The target is a cyclic nucleotide-binding domain-containing protein from Hyphomicrobiales: MAADASFSVLTGNDVETRSVKAGDVIFREGQPANELFVIRSGQVRIQVGNRAIAELSTDNIFGEMALIDSEPRSATAIAITDVELVPISEKQFLFLVSQTPYFALKVMRTLAQRLRVMNKGFA

The starting design is a minibinder of 63 residues: MSEEDRKFKEKIMRELIKYAKILNKIVKAVEKRKKPVDTKEIIELFKDLVKLEHELYKKLASQ

Here is the predicted structure of the unmutated complex.
């Protein structure tokens, strides 16, 4: 049902998108944060310092940590390919949680599963 | 793998399992229409998850 739906379906096709060219930085560690992003297409690398933490692709999200804890960006996000992103502001996020809670549940499942995989994979 | 790393991975996994169980209960209740989703409960779950993310990122960056 809606819990398994693509983030694209949950945010709609008429939502503004942001295009970023391969190699460009989406945000840097330490910058203030006011948005999280859904990846509509392309691949994004998450890194802390020079250490790659994750590579994310279509229908994944990133940038949520700083938004939820009200801290600066905890990592740098870089486009590996040309990417198309859906930015979601804190205000939009709270609205979606209040009006379409399946979106919030989908986000939490996606993040938890990503952390499970990352935790199992590090040595 | 160091014993410290093994203990850390086990801690993170235990916390993720607890988180997943709570989330699954909420999803099932919503799907059965037994209760509406509580926004405060959702936000607290996000905060718990973000704490785990910070711990994992810090560990990975220190390697």
């Amino acid at each position: 049902m809606a819990a398994d739906a693509s983030f694209s379906v949950l945010t709609g096709n008429d939502v503004e998108t942001r295009s970023v060219k391969a190699g460009d930085v989406i945000f840097r560690e330490g910058q203030p944060a006011n948005e999280l992003f859904v990846i509509r297409s392309g691949q994004v690398r998450i890194q802390v310092g020079n250490r790659a933490i994750a590579e994310l692709s279509t229908d994944n999200i990133f940038g949520e940590m700083a938004l939820i804890d009200s801290e600066p960006r905890s990592a740098t996000a870089i486009a590996i390919t040309d990417v198309e992103l859906v930015p979601i502001s804190e205000k939009q996020f709270l609205f979606l949680v209040s009006q379409t809670p399946y979106f919030a549940l989908k986000v939490m499942r996606t993040l938890a599963q990503r952390l499970r995989v990352m935790n199992k994979g590090f040595a | 793998m160091s014993e410290e790393d093994r203990k850390f991975k086990e801690k993170i996994m235990r916390e993720l399992i607890k988180y997943a169980k709570i989330l699954n209960k909420i999803v099932k209740a919503v799907e059965k229409r037994k209760k509406p989703v509580d926004t405060k409960e959702i936000i607290e779950l996000f905060k718990d998850l973000v704490k785990l993310e910070h711990e994992l990122y810090k560990k990975l960056a220190s390697q």

The site is largely helical. At its centre is a nonpolar strip formed by target M108, L111, A112 and L115, bordered by R109, R114 and R116. Target F93, L94 and V97 lie toward one end, and M118, F122 and the strand residues I46, V48 and I53 toward the other. The binder lays two helices along this surface. All structures and changes in binding described here come from computational prediction, not from laboratory measurement. Each variant is compared with the parent sequence, meaning the best design up to that point.

T39S alters a threonine in the binder's second helix that rests against target V97. The variant ranks far lower, and the model finds no reliable placement for it. Serine keeps the hydroxyl but lacks the methyl group, which suggests that this small nonpolar contact matters, although the loss is larger than the contact readily explains.

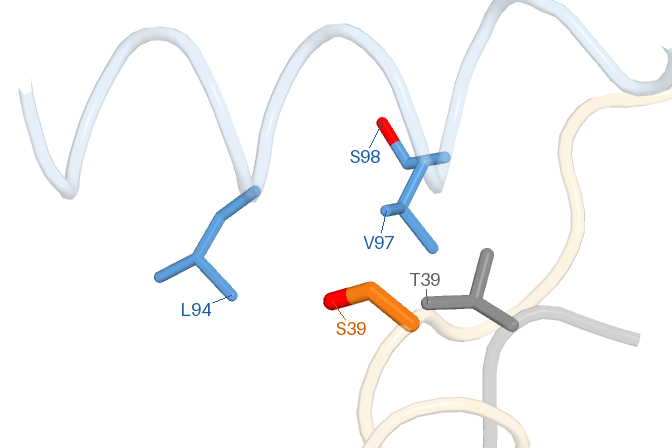
T39S beside target L94, V97 and S98, with the old side chain in gray, the new one in orange and target residues in blue. Throughout, dashed lines are the polar contacts of just the one model drawn; some don't hold up in repeat predictions, and the text doesn't count them.

I43L changes a residue one turn along, which only grazes target F93 and L94. Predicted affinity increases, and the mutation joins the parent sequence. The leucine settles against L94, while binder V30 gains contact with target L105. Moving the branch point outward probably lets the same volume reach the nonpolar patch more easily.

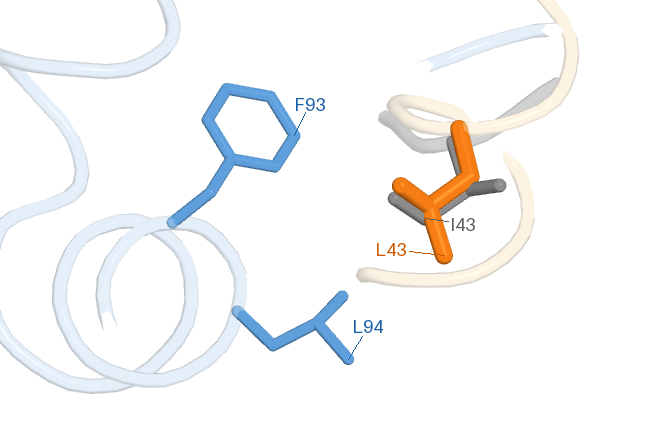
I43L with target F93 and L94.

L49F enlarges a leucine in the middle of the second helix that touches target L111 and L115. It is predicted to be strongly deleterious. The ring meets target M108, L111 and A112, but the binder shifts, losing the contacts of its D5 and F8 with target F122 and a backbone hydrogen bond between its K9 and target N119. In this parent, the ring seems to fit only at the expense of the first helix.

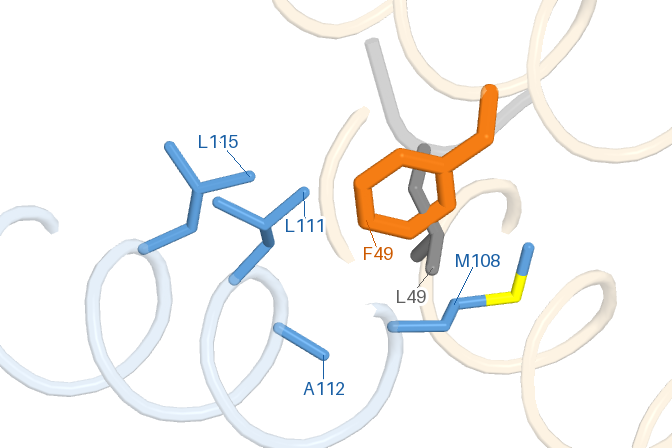
L49F among target M108, L111, A112 and L115.

M1W+L23W+V30L changes the binder's N-terminal residue, which touches target A123, and two residues of the first helix: L23, against target M108 and R109, and V30, against target Y102 and L105. By the model, this variant is much less likely to bind, and no dependable complex emerges. Crowding by tryptophan at position 23 is plausible, but the three effects cannot be separated.

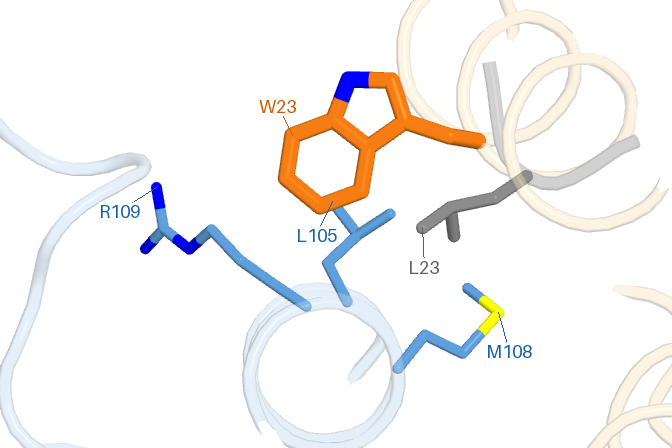
L23W with target L105, M108 and R109.

L60I lies near the binder's C terminus, where leucine contacts target I53, M118 and F122. The variant ranks higher and becomes the parent sequence. Isoleucine keeps those partners and adds both packing and a backbone hydrogen bond with target R51. Farther away, binder T39 gains contact with target V97 and S98, and binder L43 with target F93, while a few other contacts lapse. The new shape may seat the whole helix better.

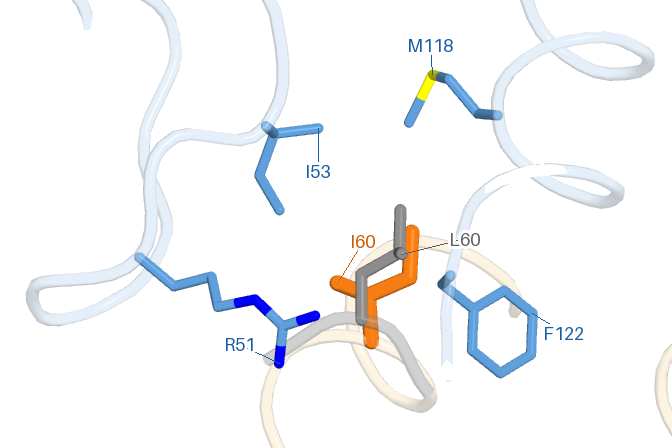
L60I with target R51, I53, M118 and F122.

L49F+L56Q+Y57D changes three packing residues of the second helix. Binder L49 lies on the central strip, L56 on target L115, M118, N119 and F122, and Y57 on target I46, V48, I53, A75 and M118. Predicted affinity decreases sharply, leaving the binding geometry uncertain. Added bulk at the centre and the loss of nonpolar surface nearby could both contribute.

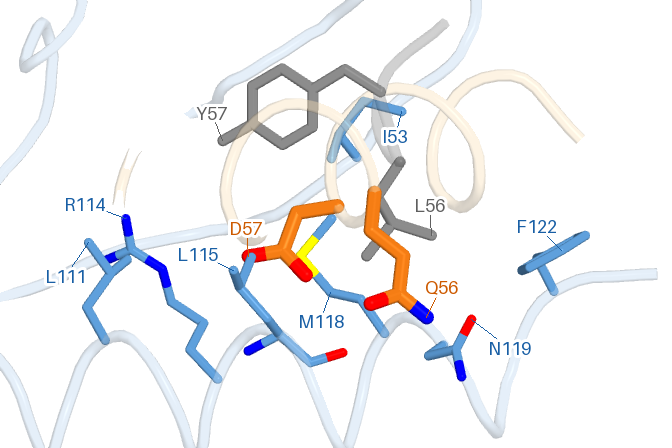
Y57D and L56Q, laid onto the earlier design's pose, near target I53, L115, M118, N119 and F122.

In F46K+E53D+I60M, the binder's phenylalanine starts among target I61, E64, L67, F93, M108 and L111. Its glutamate forms a salt bridge with target R114, close to the like charge of E64, and its isoleucine meets target R51, I53, M118 and F122. The combination ranks far lower and cannot be placed with confidence. Burying lysine in a mostly nonpolar pocket is a likely cost, though a shorter acid and a more flexible residue at position 60 may add to it.

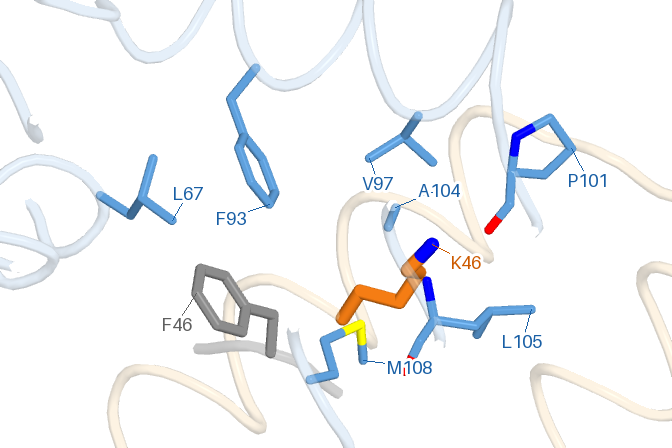
F46K, laid onto the earlier design's pose, near target L67, F93, V97, A104 and M108.

Y57D alone removes the binder ring that covers target I46, V48, I53, A75 and M118. The mutation is predicted to be strongly deleterious, and the model settles on no convincing complex. This parent apparently depends on the ring's packing, or cannot accommodate a charge in its place.

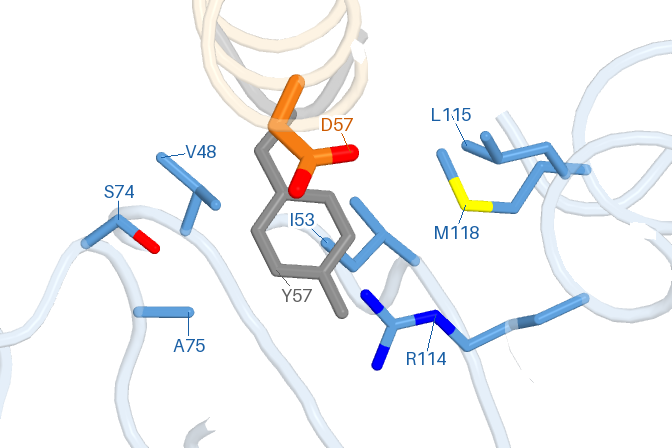
Y57D with target V48, I53, A75 and M118.

K51Q removes the charge from a binder lysine that leans on target I68. The change is predicted to be neutral and is not kept. Glutamine only brushes I68, so this contact probably contributes little.

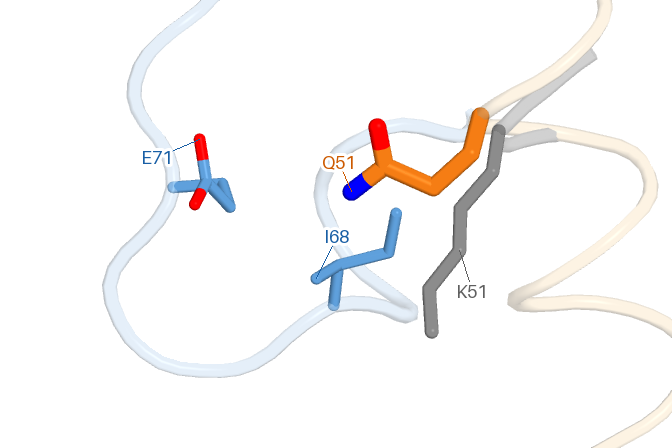
K51Q with target I68 and E71.

A20E+V27T+L56Q puts polar groups on both binder helices. Beforehand, A20 has no steady partner, V27 touches target L105, and L56 lies against target L115, M118, N119 and F122. Predicted affinity increases, and all three mutations are carried forward. Binder E20 forms a salt bridge with target R116. T27, similar in shape to valine, keeps the L105 contact and adds a hydrogen bond to target R109. Q56 still lies against L115 and M118, and hydrogen bonds to the L115 backbone. The likely benefit is polar pairing with much of the packing preserved, but no single mutation can be credited.

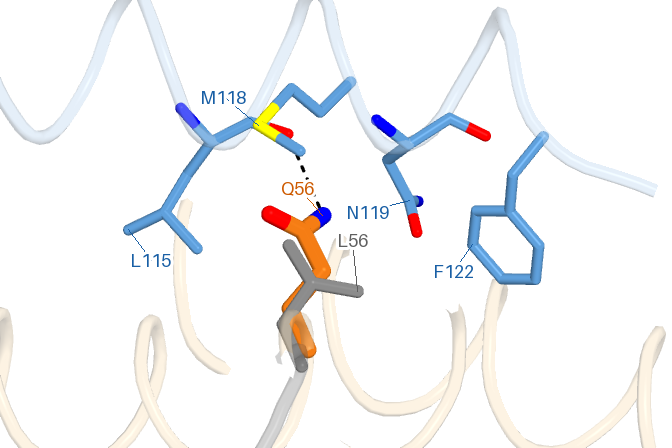
L56Q with target L115, M118, N119 and F122.

K59Y replaces a binder lysine lying against target F122. The variant ranks about level, so the parent sequence stands. Tyrosine also touches F122, and its ring seems to offer no more there than the lysine's hydrocarbon chain.

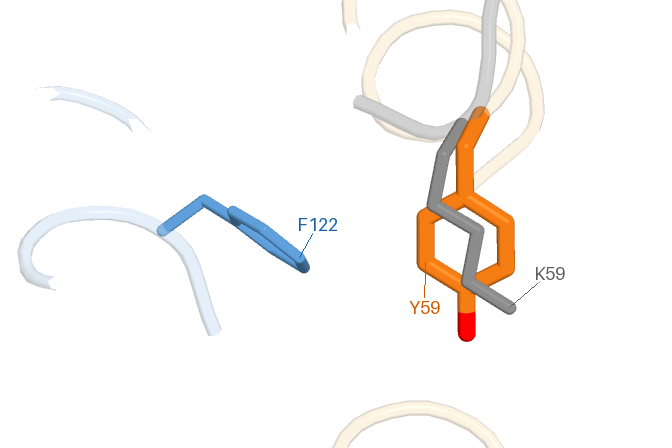
K59Y beside target F122.

V50L lengthens a binder side chain that sits against target E64, M65 and I68. The variant ranks lower. Leucine retains E64 and I68 but loses M65, and binder K47 parts from target I68. The larger residue probably fits this stretch of the target less closely.

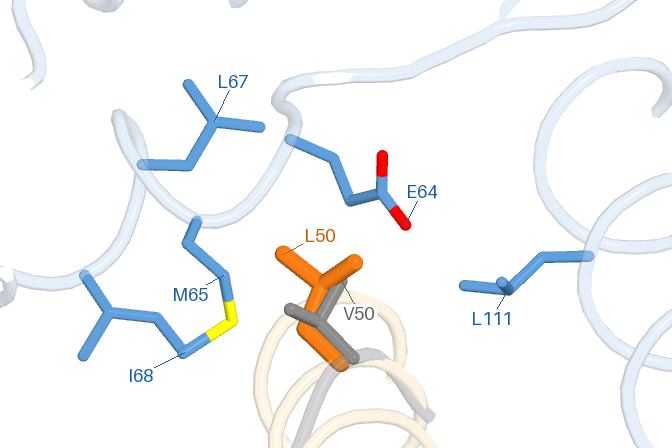
V50L with target E64, M65, L67, I68 and L111.

L49F returns in the current parent, where the leucine contacts target M108. This time it is predicted to be neutral, and it is not adopted. The ring again meets target M108, L111 and A112, but the earlier losses along the first helix do not recur. The intervening mutations may hold the binder in place well enough to tolerate the bulk.

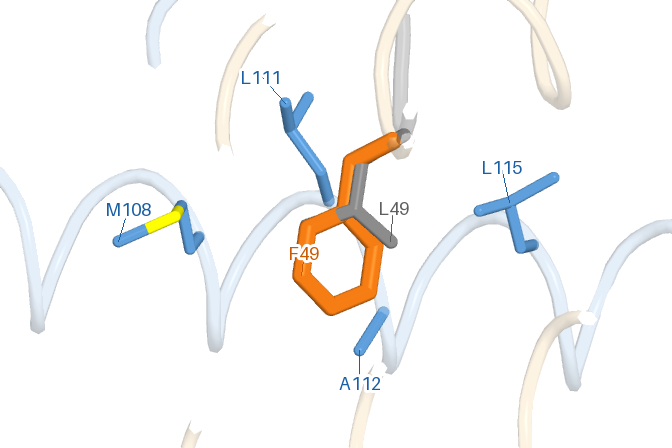
L49F with target M108, L111, A112 and L115.

Y57D also recurs, with the binder's tyrosine now touching target I46, I53 and M118. Predicted affinity is essentially unchanged, and tyrosine stays. Aspartate makes only glancing contact with I53. Since this parent differs from the one that suffered from Y57D alone only by A20E+V27T+L56Q, those mutations together appear to make the ring dispensable.

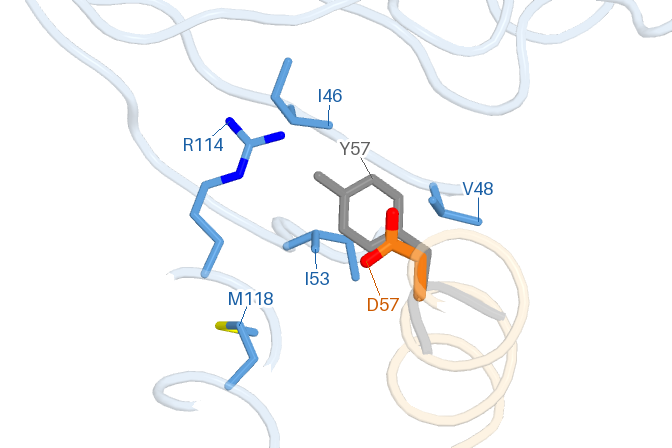
Y57D with target I46, V48, I53, R114 and M118.

V50A trims the binder valine that meets target E64, M65 and I68. The variant is about as likely to bind, by the model, and is not retained. Alanine scarcely reaches these residues, while binder I42, L49 and I60 gain contacts with target M108, A112 and M118, respectively, perhaps in compensation. Position 50 appears to tolerate lost volume better than added volume.

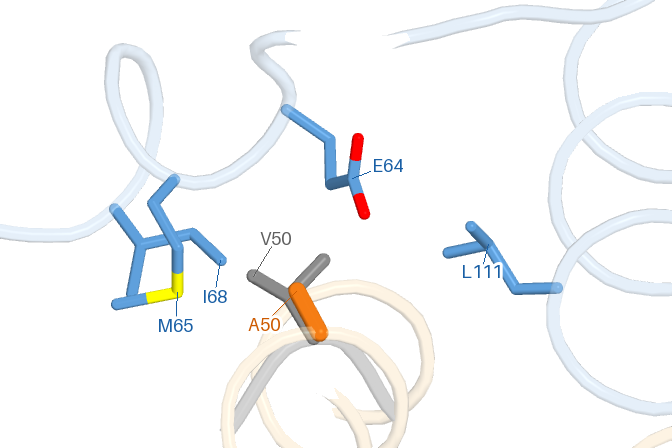
V50A with target E64, M65, I68 and L111.

I12L+E20A+E53Y alters binder I12, which touches target N119, and the two glutamates that pair with target R116 and R114. Predicted affinity decreases. Binder L12 adds contact with target L115, and Y53 lies against target M65, L111, L115 and M118 with hydrogen bonds to the target backbone, but both salt bridges are gone. The new packing probably fails to repay that loss, although none of these mutations is tested alone.

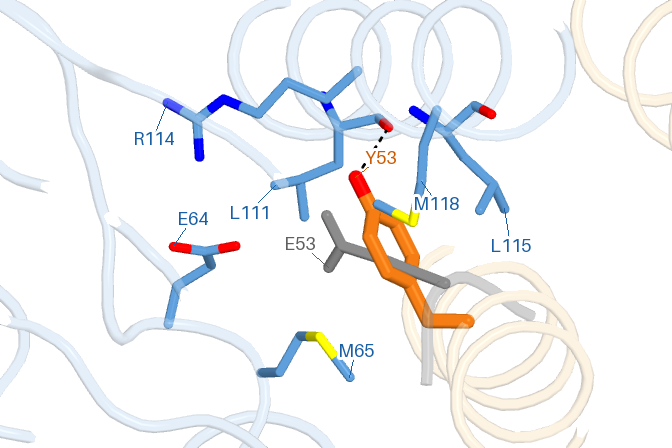
E53Y with target E64, M65, L111, R114, L115 and M118.

N24G removes a side chain on the binder's first helix that hydrogen bonds to target R109. The variant ranks about the same, leaving the parent sequence in place. Both that bond and the one from binder T27 to R109 disappear, suggesting that they are worth little, as is common where water competes for polar groups.

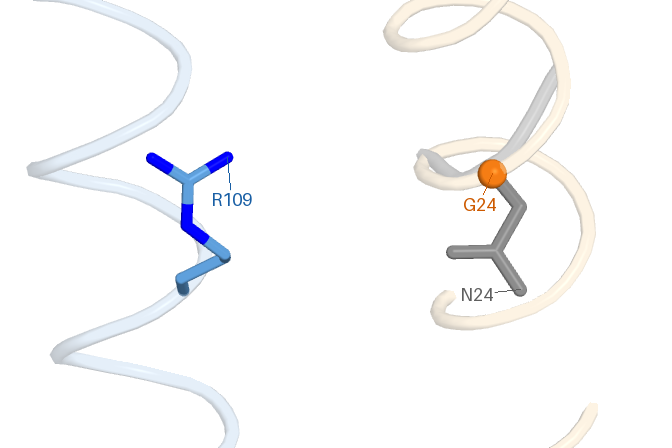
N24G beside target R109.

K28E+V50A+Y57W involves binder K28, which has no steady target contact, V50, next to target E64, M65 and I68, and Y57, on target I46, I53 and M118. The set is predicted to be neutral and is not carried forward. E28 finds no partner, A50 makes only faint contact, and W57 keeps I46 and I53 while exchanging M118 for target A75. The larger ring brings no evident advantage in this combination.

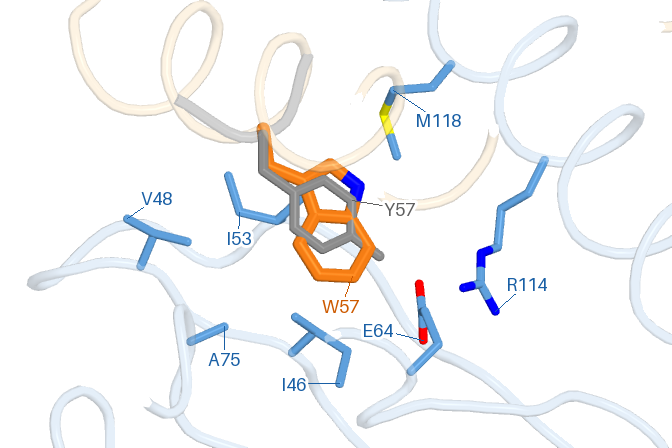
Y57W with target I46, V48, I53, A75 and M118.

L45M replaces a binder leucine that rests on target M108. The variant ranks lower. Methionine keeps that contact, and binder I26 and I42 gain packing, while binder T39 loses target S98. The contacts do not clearly explain the decline, though the cost of ordering a more flexible side chain may play a part.

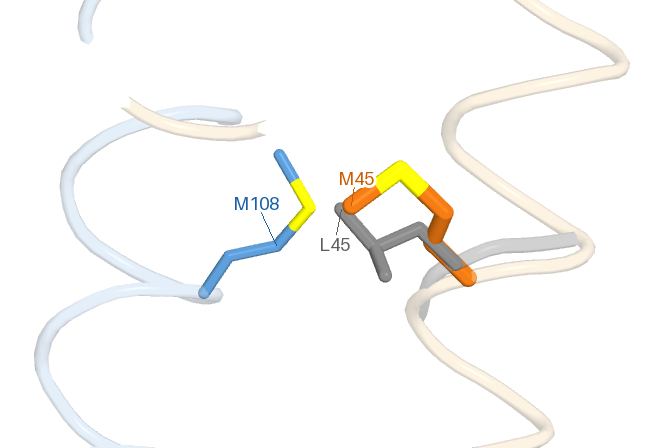
L45M beside target M108.

The best design carries A20E+V27T+I43L+L56Q+L60I, ranks far higher than the start and has a confidently predicted interface: MSEEDRKFKEKIMRELIKYEKILNKITKAVEKRKKPVDTKEILELFKDLVKLEHEQYKKIASQ

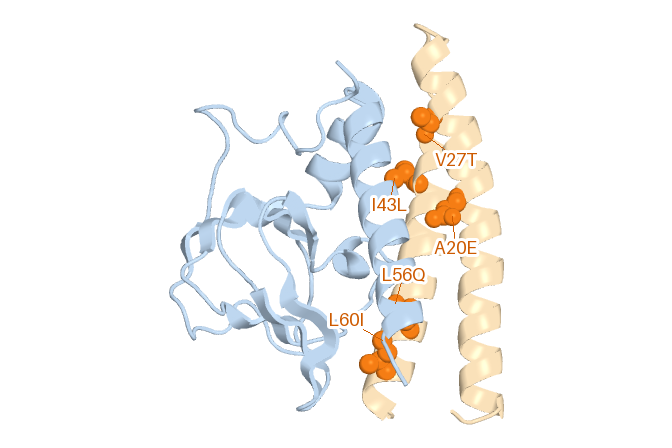
The final complex, with the target in pale blue, the binder in pale orange and the side chains that differ from the start as orange spheres.

The predictions favor a binder that covers the target's central strip with moderately sized nonpolar side chains, here L16, L23, L45 and L49, and places F46 in the pocket around target L67, F93 and L111. Shape matters at the ends of the second helix. Threonine is preferred to serine at position 39, against target V97; leucine to isoleucine at 43, against target F93 and L94; and isoleucine to leucine at 60, beside target R51, I53 and F122.

Around this core, the predictions favor glutamates at binder positions 20 and 53, facing target R116 and R114, together with T27 and Q56, although the evidence for these comes from combined mutations. Binder positions 24, 51 and 59 tolerate the replacements tried. Methionine at 45 and leucine at 50 are disfavored, as are the combinations that put lysine at 46, put tryptophan at 23 or remove both salt bridges. Phenylalanine at 49 and aspartate at 57 are tolerated only in the most improved parent, and bring no predicted gain even there.